# Fitting a minibinder to the loop-rich face of ribosomal protein uS8

The surface this binder covers on small ribosomal subunit protein uS8, from Halorhodospira halophila, is mostly loops. Several carry arginines, and beside them lie an acidic stretch of helix and a nonpolar patch formed by a leucine and the C-terminal phenylalanine. The 94-residue minibinder lays two helices across this face and reaches its edge with a loop between two strands.

Target sequence: MSMTDPIADMLTRVRNAHHAEKADVRMPSSKLKRAIAAVLQEEGYIEGYREVGEEKKPVLEVTLRYHEGQPAIREIQRYSRPGLRVYRGRDELPRVRNGLGTAIISTSKGVMSDGQARAQGHGGEVLCWVF

Starting binder sequence: SNHVEIIDDLGERRRITKAERREELLIELEIGYERRQNNKNVFKDVDRKEKEVEAGEQGEESEKLLKRLRRLKRTLRRVIRKHERIIREILEEL

Co-folded model of the target and the binder:
């Protein structure tokens, strides 16, 4: 079993769980996945997340959010990939749907939304975007 | 000039006509209004539930639920304010 892009796997699991109308989704936990989940929660796309399971095999559980039966996440896409990393300066950060969506940026100061990165004057690697 | 430069969803600069920009902004404005209203409706439902729990019997489970409801209200307020700001910016550009 080979995992070449764990973030793409996370996003696919979230999309599939929404299509199946599941209340939550589970995946192997990692620091980067938890940081992405924190941004998703802060921006209102998921209800919450927690780490469960055995200490040496931690599981990230994401509680999905729906409004009137529809997923709160309308689109979620991988942007930077291990084989083709994408970096943007603070003035070139993407604006998803004129700012109605969110790009998730890995900066030297941590993983944050494009809005936070822009406000703090940071560029970084564009991990993914969500709408 | 009949053109403007924008930064698209991929972070790339693009040159489009003012008519195309206006059409794009109108579509996004509609989505913004829809999302703002949806979040306001959810806020009202959460606020109502919070008041029901506060009026009922208090215990460990009700305290946990209250903390969760209050966190959700804070998130919804911030997201609603974000959308209100973006709607205002779109209207100013139109």
């Amino acid at each position: 079993m080979s995992m070449t892009d764990p973030i793409a796997d996370m996003l696919t699991r979230v999309r599939n769980a929404h299509h199946a109308e599941k209340a939550d989704v589970r995946m192997p936990s990692s620091k980067l996945k938890r940081a992405i989940a924190a941004v998703l929660q802060e921006e209102g796309y998921i209800e919450g997340y927690r780490e469960v399971g055995e200490e040496k095999k931690p599981v990230l559980e994401v509680t999905l959010r729906y409004h009137e039966g529809q997923p709160a996440i309308r689109e979620i896409q991988r942007y930077s990939r291990p084989g083709l990393r994408v970096y943007r300066g603070r003035d070139e950060l993407p604006r998803v749907r004129n700012g109605l969506g969110t790009a998730i940026i890995s900066t030297s100061k941590g993983v944050m939304s494009d809005g936070q990165a822009r406000a703090q004057g940071h560029g970084g690697e564009v991990l993914c975007w969500v709408f | 000039s009949n053109h403007v430069e924008i930064i698209d969803d991929l972070g790339e600069r693009r040159r489009i006509t003012k008519a195309e920009r206006r059409e794009e902004l109108l579509i996004e404005l509609e989505i913004g209004y829809e999302r703002r209203q949806n979040n306001k409706n959810v806020f009202k439902d959460v606020d109502r539930k919070e008041k029901e729990v506060e009026a009922g019997e208090q215990g460990e489970e009700s305290e946990k639920l209250l903390k969760r409801l209050r966190r959700l209200k804070r998130t919804l307020r911030r997201v609603i304010r974000k959308h209100e700001r973006i709607i205002r910016e779109i209207l100013e550009e139109l």

All structures and binding outcomes here are computed rather than measured, and reflect a model's assessment of the interface. Each design is built on and compared with the parent sequence, meaning the best one up to that point.

## N39D

Binder Asn39, in the first helix, hydrogen-bonds to Arg65 in a target loop. Replacing it with aspartate leaves predicted binding about the same, so the parent sequence stays.

Asp39 forms a salt bridge with Arg65, and another appears between binder Glu34 and target Arg74. Surface charges are already well solvated, which may be why pairing them brings no clear benefit.

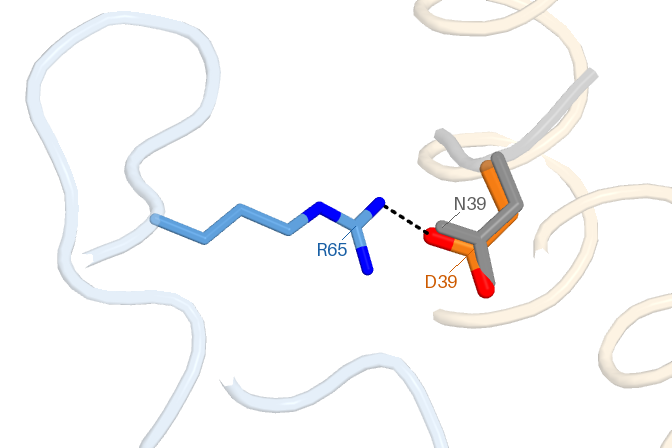
N39D beside target Arg65, with the old side chain in gray, the new one in orange and the target in blue. The close-ups each come from a single predicted structure, whose polar contacts are dashed; the text follows the consensus of the predictions, so the two can differ.

## E28F

Glu28, also in the binder's first helix, rests against target loop residues Arg97 and Asn98. Phenylalanine here is predicted to boost binding, and it enters the parent sequence.

The ring has the same two partners, while binder Asp9 gains contact with target Val96. A broad aromatic face probably covers the flat guanidinium and amide groups of this loop better than a carboxylate does, and costs less to remove from water.

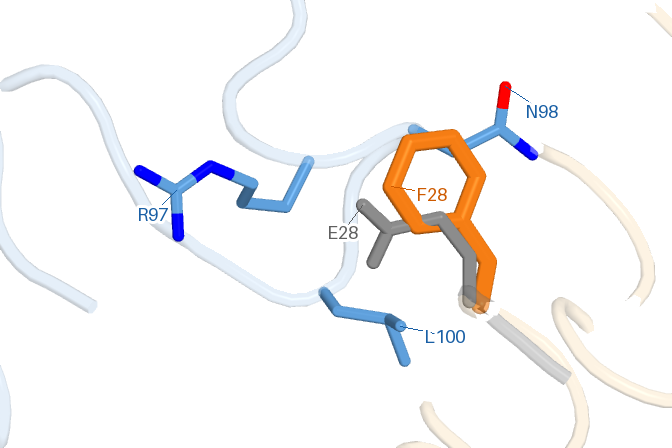
E28F with target Arg97, Asn98 and Leu100.

## V79H

In the binder's second helix, Val79 leans on Glu43 of the target's acidic helix. Its replacement by histidine is computed to be unfavorable, and valine is retained.

His79 still meets Glu43 and adds a hydrogen bond to the target backbone at Glu42. Contacts shift along the first helix too: binder Phe28 reaches target Leu100, but binder Val42 leaves target His67. The larger, polar ring may alter how the helices sit, at a cost the new bond does not repay.

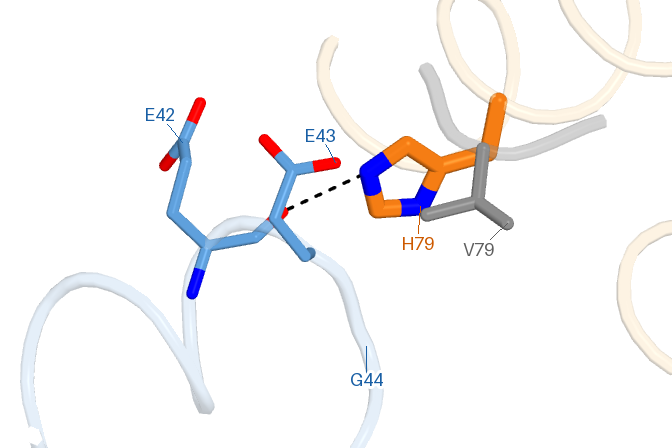
V79H next to target Glu42, Glu43 and Gly44.

## D9H/T75Y

Binder loop residue Asp9 touches target Val96 and holds Arg97 through a salt bridge and a hydrogen bond to its backbone. Thr75, in the second helix, only grazes target Gln41, Glu42 and Gly44. Together, histidine at 9 and tyrosine at 75 are predicted to diminish binding, and neither is kept.

His9 gives up Arg97, lying against target Val96 and Trp129 and pairing backbones with Arg95. Tyr75 hydrogen-bonds to target Arg65 and the Gln41 backbone, while binder Val79 loses target Glu43. Either bulky ring could be disturbing the fit, and their effects cannot be separated.

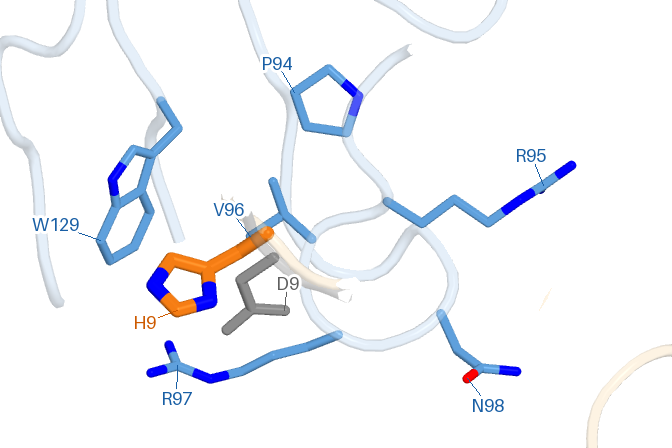
D9H among target Pro94, Arg95, Val96, Arg97, Asn98 and Trp129.

## K82P

From the second helix, binder Lys82 makes a salt bridge to target Glu43 and a hydrogen bond to Thr102. Proline at this position is computed to be strongly unfavorable and is discarded.

Pro82 has no lasting contact with the target, and binder Ile31 slips off target Leu100. Besides removing the positive charge, proline lacks the amide hydrogen that a helix needs, so the large penalty probably combines lost interactions with a distorted backbone.

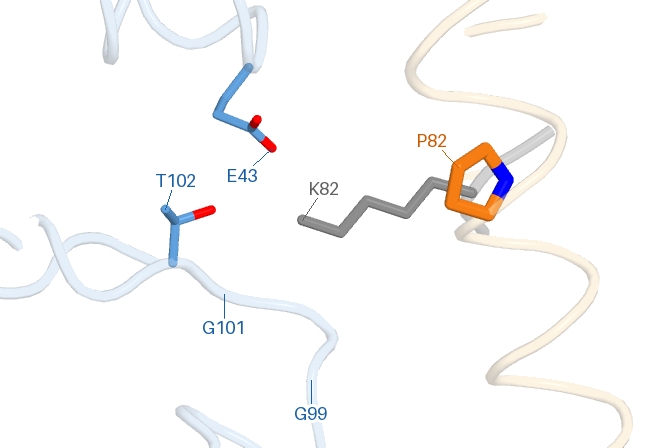
K82P with target Glu43, Gly99, Gly101 and Thr102.

## T17P

Thr17 lies in the binder's second strand and has no stable partner on the target. With proline in its place, predicted binding is essentially unchanged, and the parent sequence keeps threonine.

Pro17 also stays clear of the target, although binder Phe28 picks up target Leu100. Proline is presumably tolerated because this site is off the interface and its backbone can accommodate the ring.

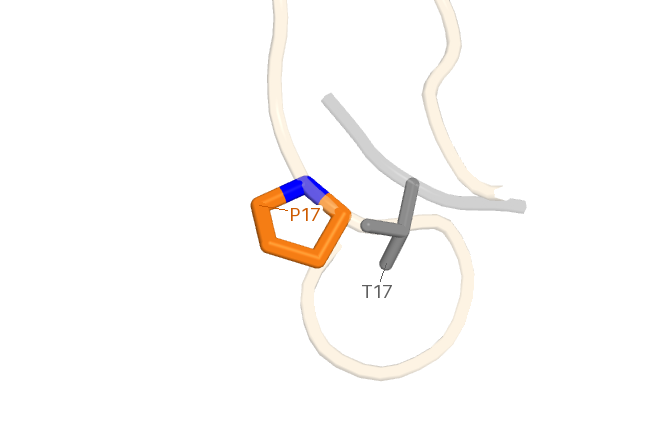
T17P, with no target residue near enough to be drawn.

## I31L

Binder Ile31, in the first helix, sits on the nonpolar patch of target Leu100 and Phe131. Moving its branch point by changing it to leucine is computed to be favorable, and the replacement joins E28F in the parent sequence.

Leu31 keeps only Phe131, but binder Lys82 and His83 now hydrogen-bond to the target backbone at Gly101 and Leu100, respectively. The benefit may be indirect, with leucine's shape and greater helix propensity letting the neighboring helix settle against that loop.

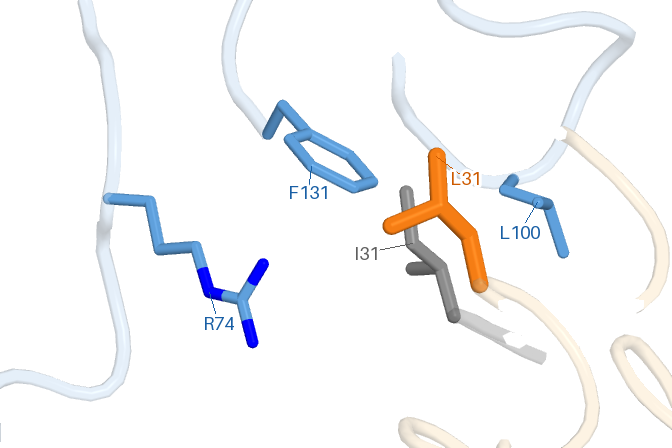
I31L beside target Arg74, Leu100 and Phe131.

## G11Y/N39E

Gly11, in the binder's second strand, brushes target Arg88, Glu92, Leu93 and Pro94, while binder Asn39 hydrogen-bonds to target Arg65. This design puts tyrosine at 11 and glutamate at 39. The pair is predicted to diminish binding and is dropped.

Tyr11 makes only glancing contact with target Arg95, as does Glu39 with Arg65. Binder Arg35 gains a bond to the target's Leu100 backbone, but binder Asp9 loses both Val96 and Arg97. Replacing a flexible glycine may reshape the adjoining loop, though the glutamate could also contribute.

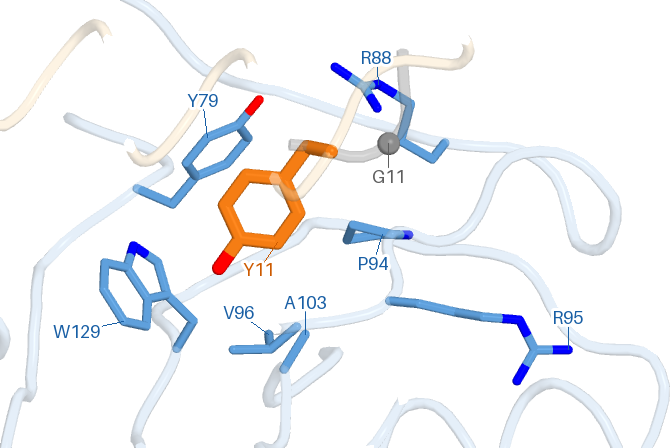
G11Y amid target residues including Tyr79, Arg88, Pro94 and Arg95.

## D8L/R21K

Binder Asp8, in the first strand, pairs its backbone with that of target Arg95, and Arg21 in the first helix hydrogen-bonds to target Asn98. Changing them to leucine and lysine is computed to be unfavorable, so the parent sequence stands.

Neither new residue holds on to the target. Binder Leu10 takes over the Arg95 backbone bond and meets target Trp129, giving up its packing against Tyr79 and its bond to Arg88. This suggests that the loop has slid into a poorer register, although neither replacement can be blamed alone.

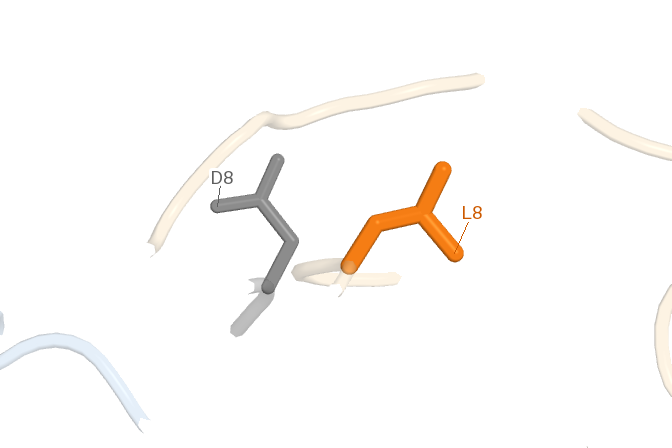
D8L, with no target residue within drawing distance.

## N38Y/L72Q

Asn38 in the binder's first helix touches target His67, whereas Leu72 in the second has no persistent target contact. Tyrosine at 38 with glutamine at 72 is predicted to boost binding, and both pass into the parent sequence.

Tyr38 lies along target His67, Gln70, Pro71 and Ala72, hydrogen-bonding to the backbone of all but the proline. Gln72 bonds to target Arg65 as binder Asn39 releases it. Binder Val42 moves from His67 to Arg65, and binder Asn41 and Asp45 engage His67. Fuller coverage of this target loop is a plausible explanation, but the credit belongs to the pair.

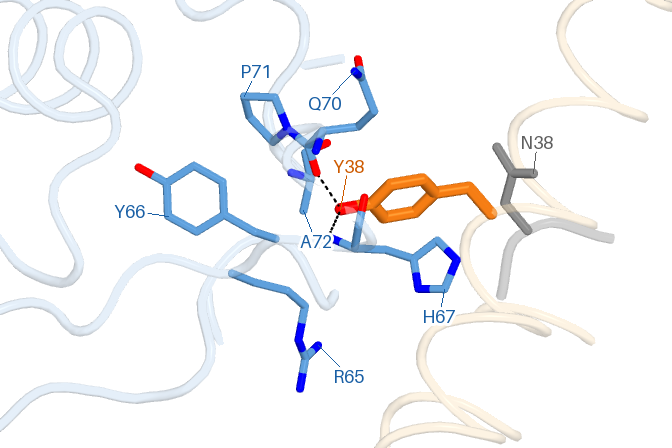
N38Y with target Arg65, Tyr66, His67, Gln70, Pro71 and Ala72.

## F28Y

Binder Phe28 covers target Arg97 and Asn98, and tyrosine adds a hydroxyl to its ring. The replacement is computed to be neutral, so phenylalanine stays.

Tyr28 rests on the same residues without a new hydrogen bond, suggesting that the ring supplies what matters here.

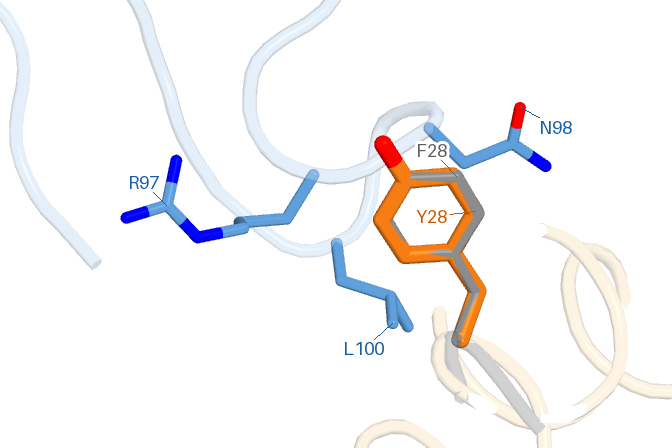
F28Y alongside target Arg97, Asn98 and Leu100.

## D9S

Binder Asp9 contacts target Val96 and both the charge and the backbone of Arg97. Serine makes no appreciable difference to predicted binding and is not carried forward.

Ser9 hydrogen-bonds to the target backbone at Arg95 and Arg97. The salt bridge therefore seems dispensable, at least when a small polar residue maintains bonds to this loop's main chain.

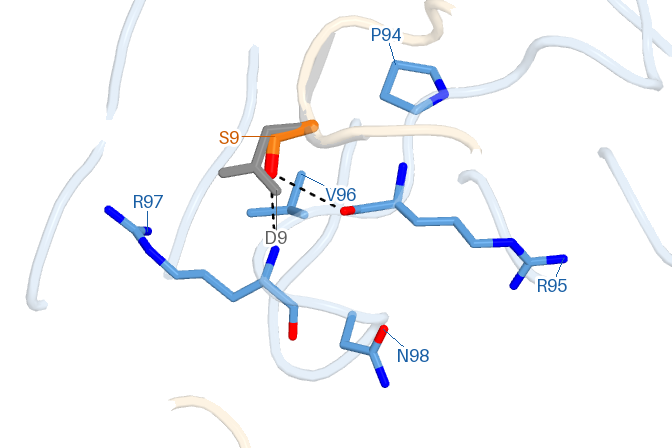
D9S with the target segment from Pro94 to Asn98.

## K82R

In the current parent sequence, binder Lys82 forms a salt bridge with target Glu43. Predicted binding holds level when it becomes arginine, and lysine remains.

Arg82 preserves the bridge and adds hydrogen bonds to the target backbone at Gly99 and Leu100. Either cation appears adequate, and the cost of desolvating and ordering the guanidinium may offset its extra bonds.

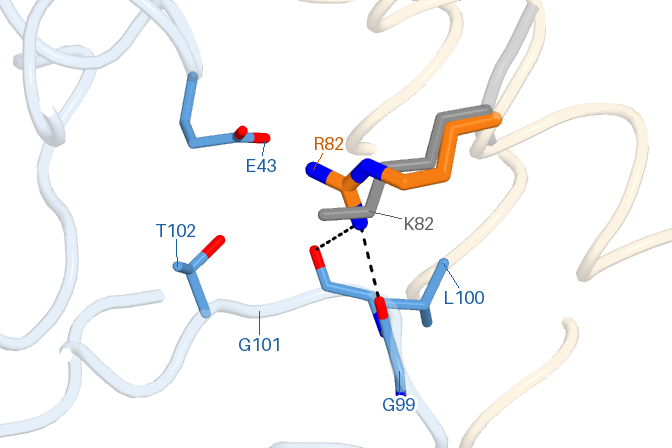
K82R near target Glu43 and Gly99 through Thr102.

## Y38F

Binder Tyr38 meets target His67, Gln70, Pro71 and Ala72 through packing and hydrogen bonds to the loop's backbone. Phenylalanine removes its hydroxyl, with little effect on computed binding; the parent sequence keeps tyrosine.

The hydrogen bonds disappear, yet Phe38 lies against all the same residues. Whatever this position contributes probably comes mainly from the fit of the ring.

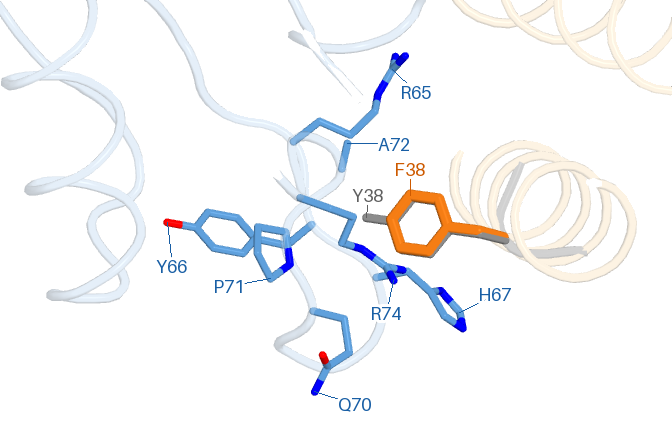
Y38F among target residues including His67, Gln70, Pro71 and Ala72.

## L31K/K82R

Binder Leu31 touches target Phe131, and binder Lys82 pairs with target Glu43. A design with lysine at 31 and arginine at 82 is predicted to bind about as well as the parent sequence, which is retained.

Lys31 still meets Phe131, and Arg82 repeats the contacts it made as a single replacement. Since K82R alone is neutral, lysine seems tolerated at 31, perhaps because its methylenes lie on the ring while its charge stays in water.

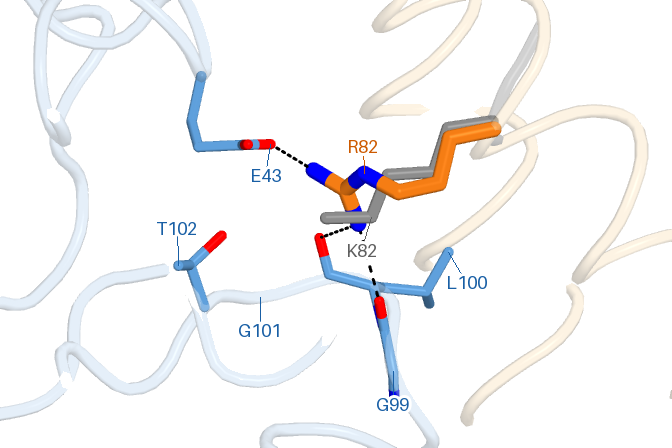
The K82R replacement with target Glu43, Gly99, Leu100, Gly101 and Thr102.

## R78A

Arg78, in the binder's second helix, forms a salt bridge with target Glu42 and hydrogen-bonds to its backbone. Trimming it to alanine leaves predicted binding much as it was, and the replacement is not adopted.

Ala78 makes no sustained target contact. The lost interactions do not explain this result, though an exposed ion pair may simply be worth little.

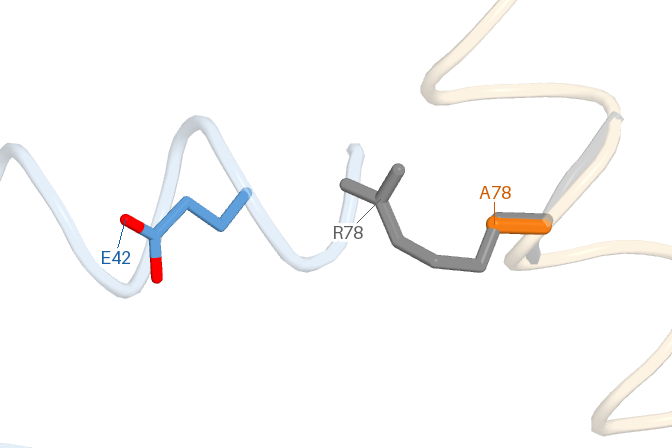
R78A beside target Glu42.

## E28F/I31L/N38Y/L72Q

The best design overall carries these four replacements. It is predicted to bind far better than the starting sequence, and its interface is modelled with confidence.

Final binder sequence: SNHVEIIDDLGERRRITKAERREELLIFLELGYERRQYNKNVFKDVDRKEKEVEAGEQGEESEKLLKRLRRQKRTLRRVIRKHERIIREILEEL

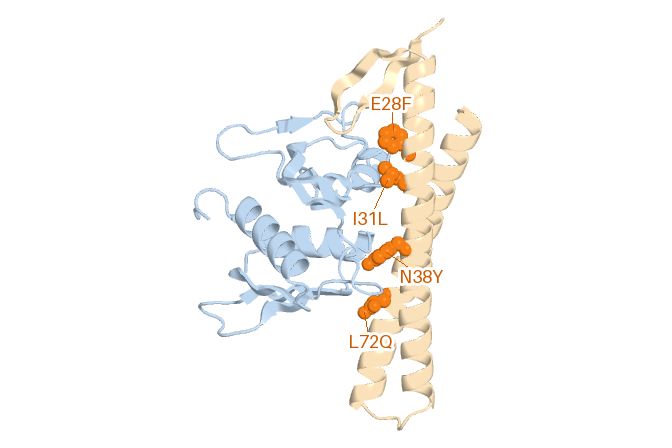
The final complex, with the target in pale blue, the binder in pale orange and the side chains that differ from the start as orange spheres.

The predictions favor aromatic rings on the binder's first helix, laid against the target's loops. Phenylalanine or tyrosine serves at 28, over target Arg97 and Asn98, and at 38, along target His67 to Ala72. The ring at 38 is tested only alongside binder Gln72, which bonds to target Arg65. At 31, facing target Phe131, leucine is preferred to isoleucine, and lysine appears acceptable.

On the second helix, they favor compact valine over histidine at 79 and either lysine or arginine at 82, both facing target Glu43. In the binder's loop, aspartate or serine at 9 suits the target backbone around Arg97. Proline at 82 is the clearest thing to avoid, and bulky residues at 8, 9 and 11 are suspect, although each is tested only in a pair. Added salt bridges and hydrogen bonds often leave predicted binding unchanged, so side-chain fit seems the better guide on this surface.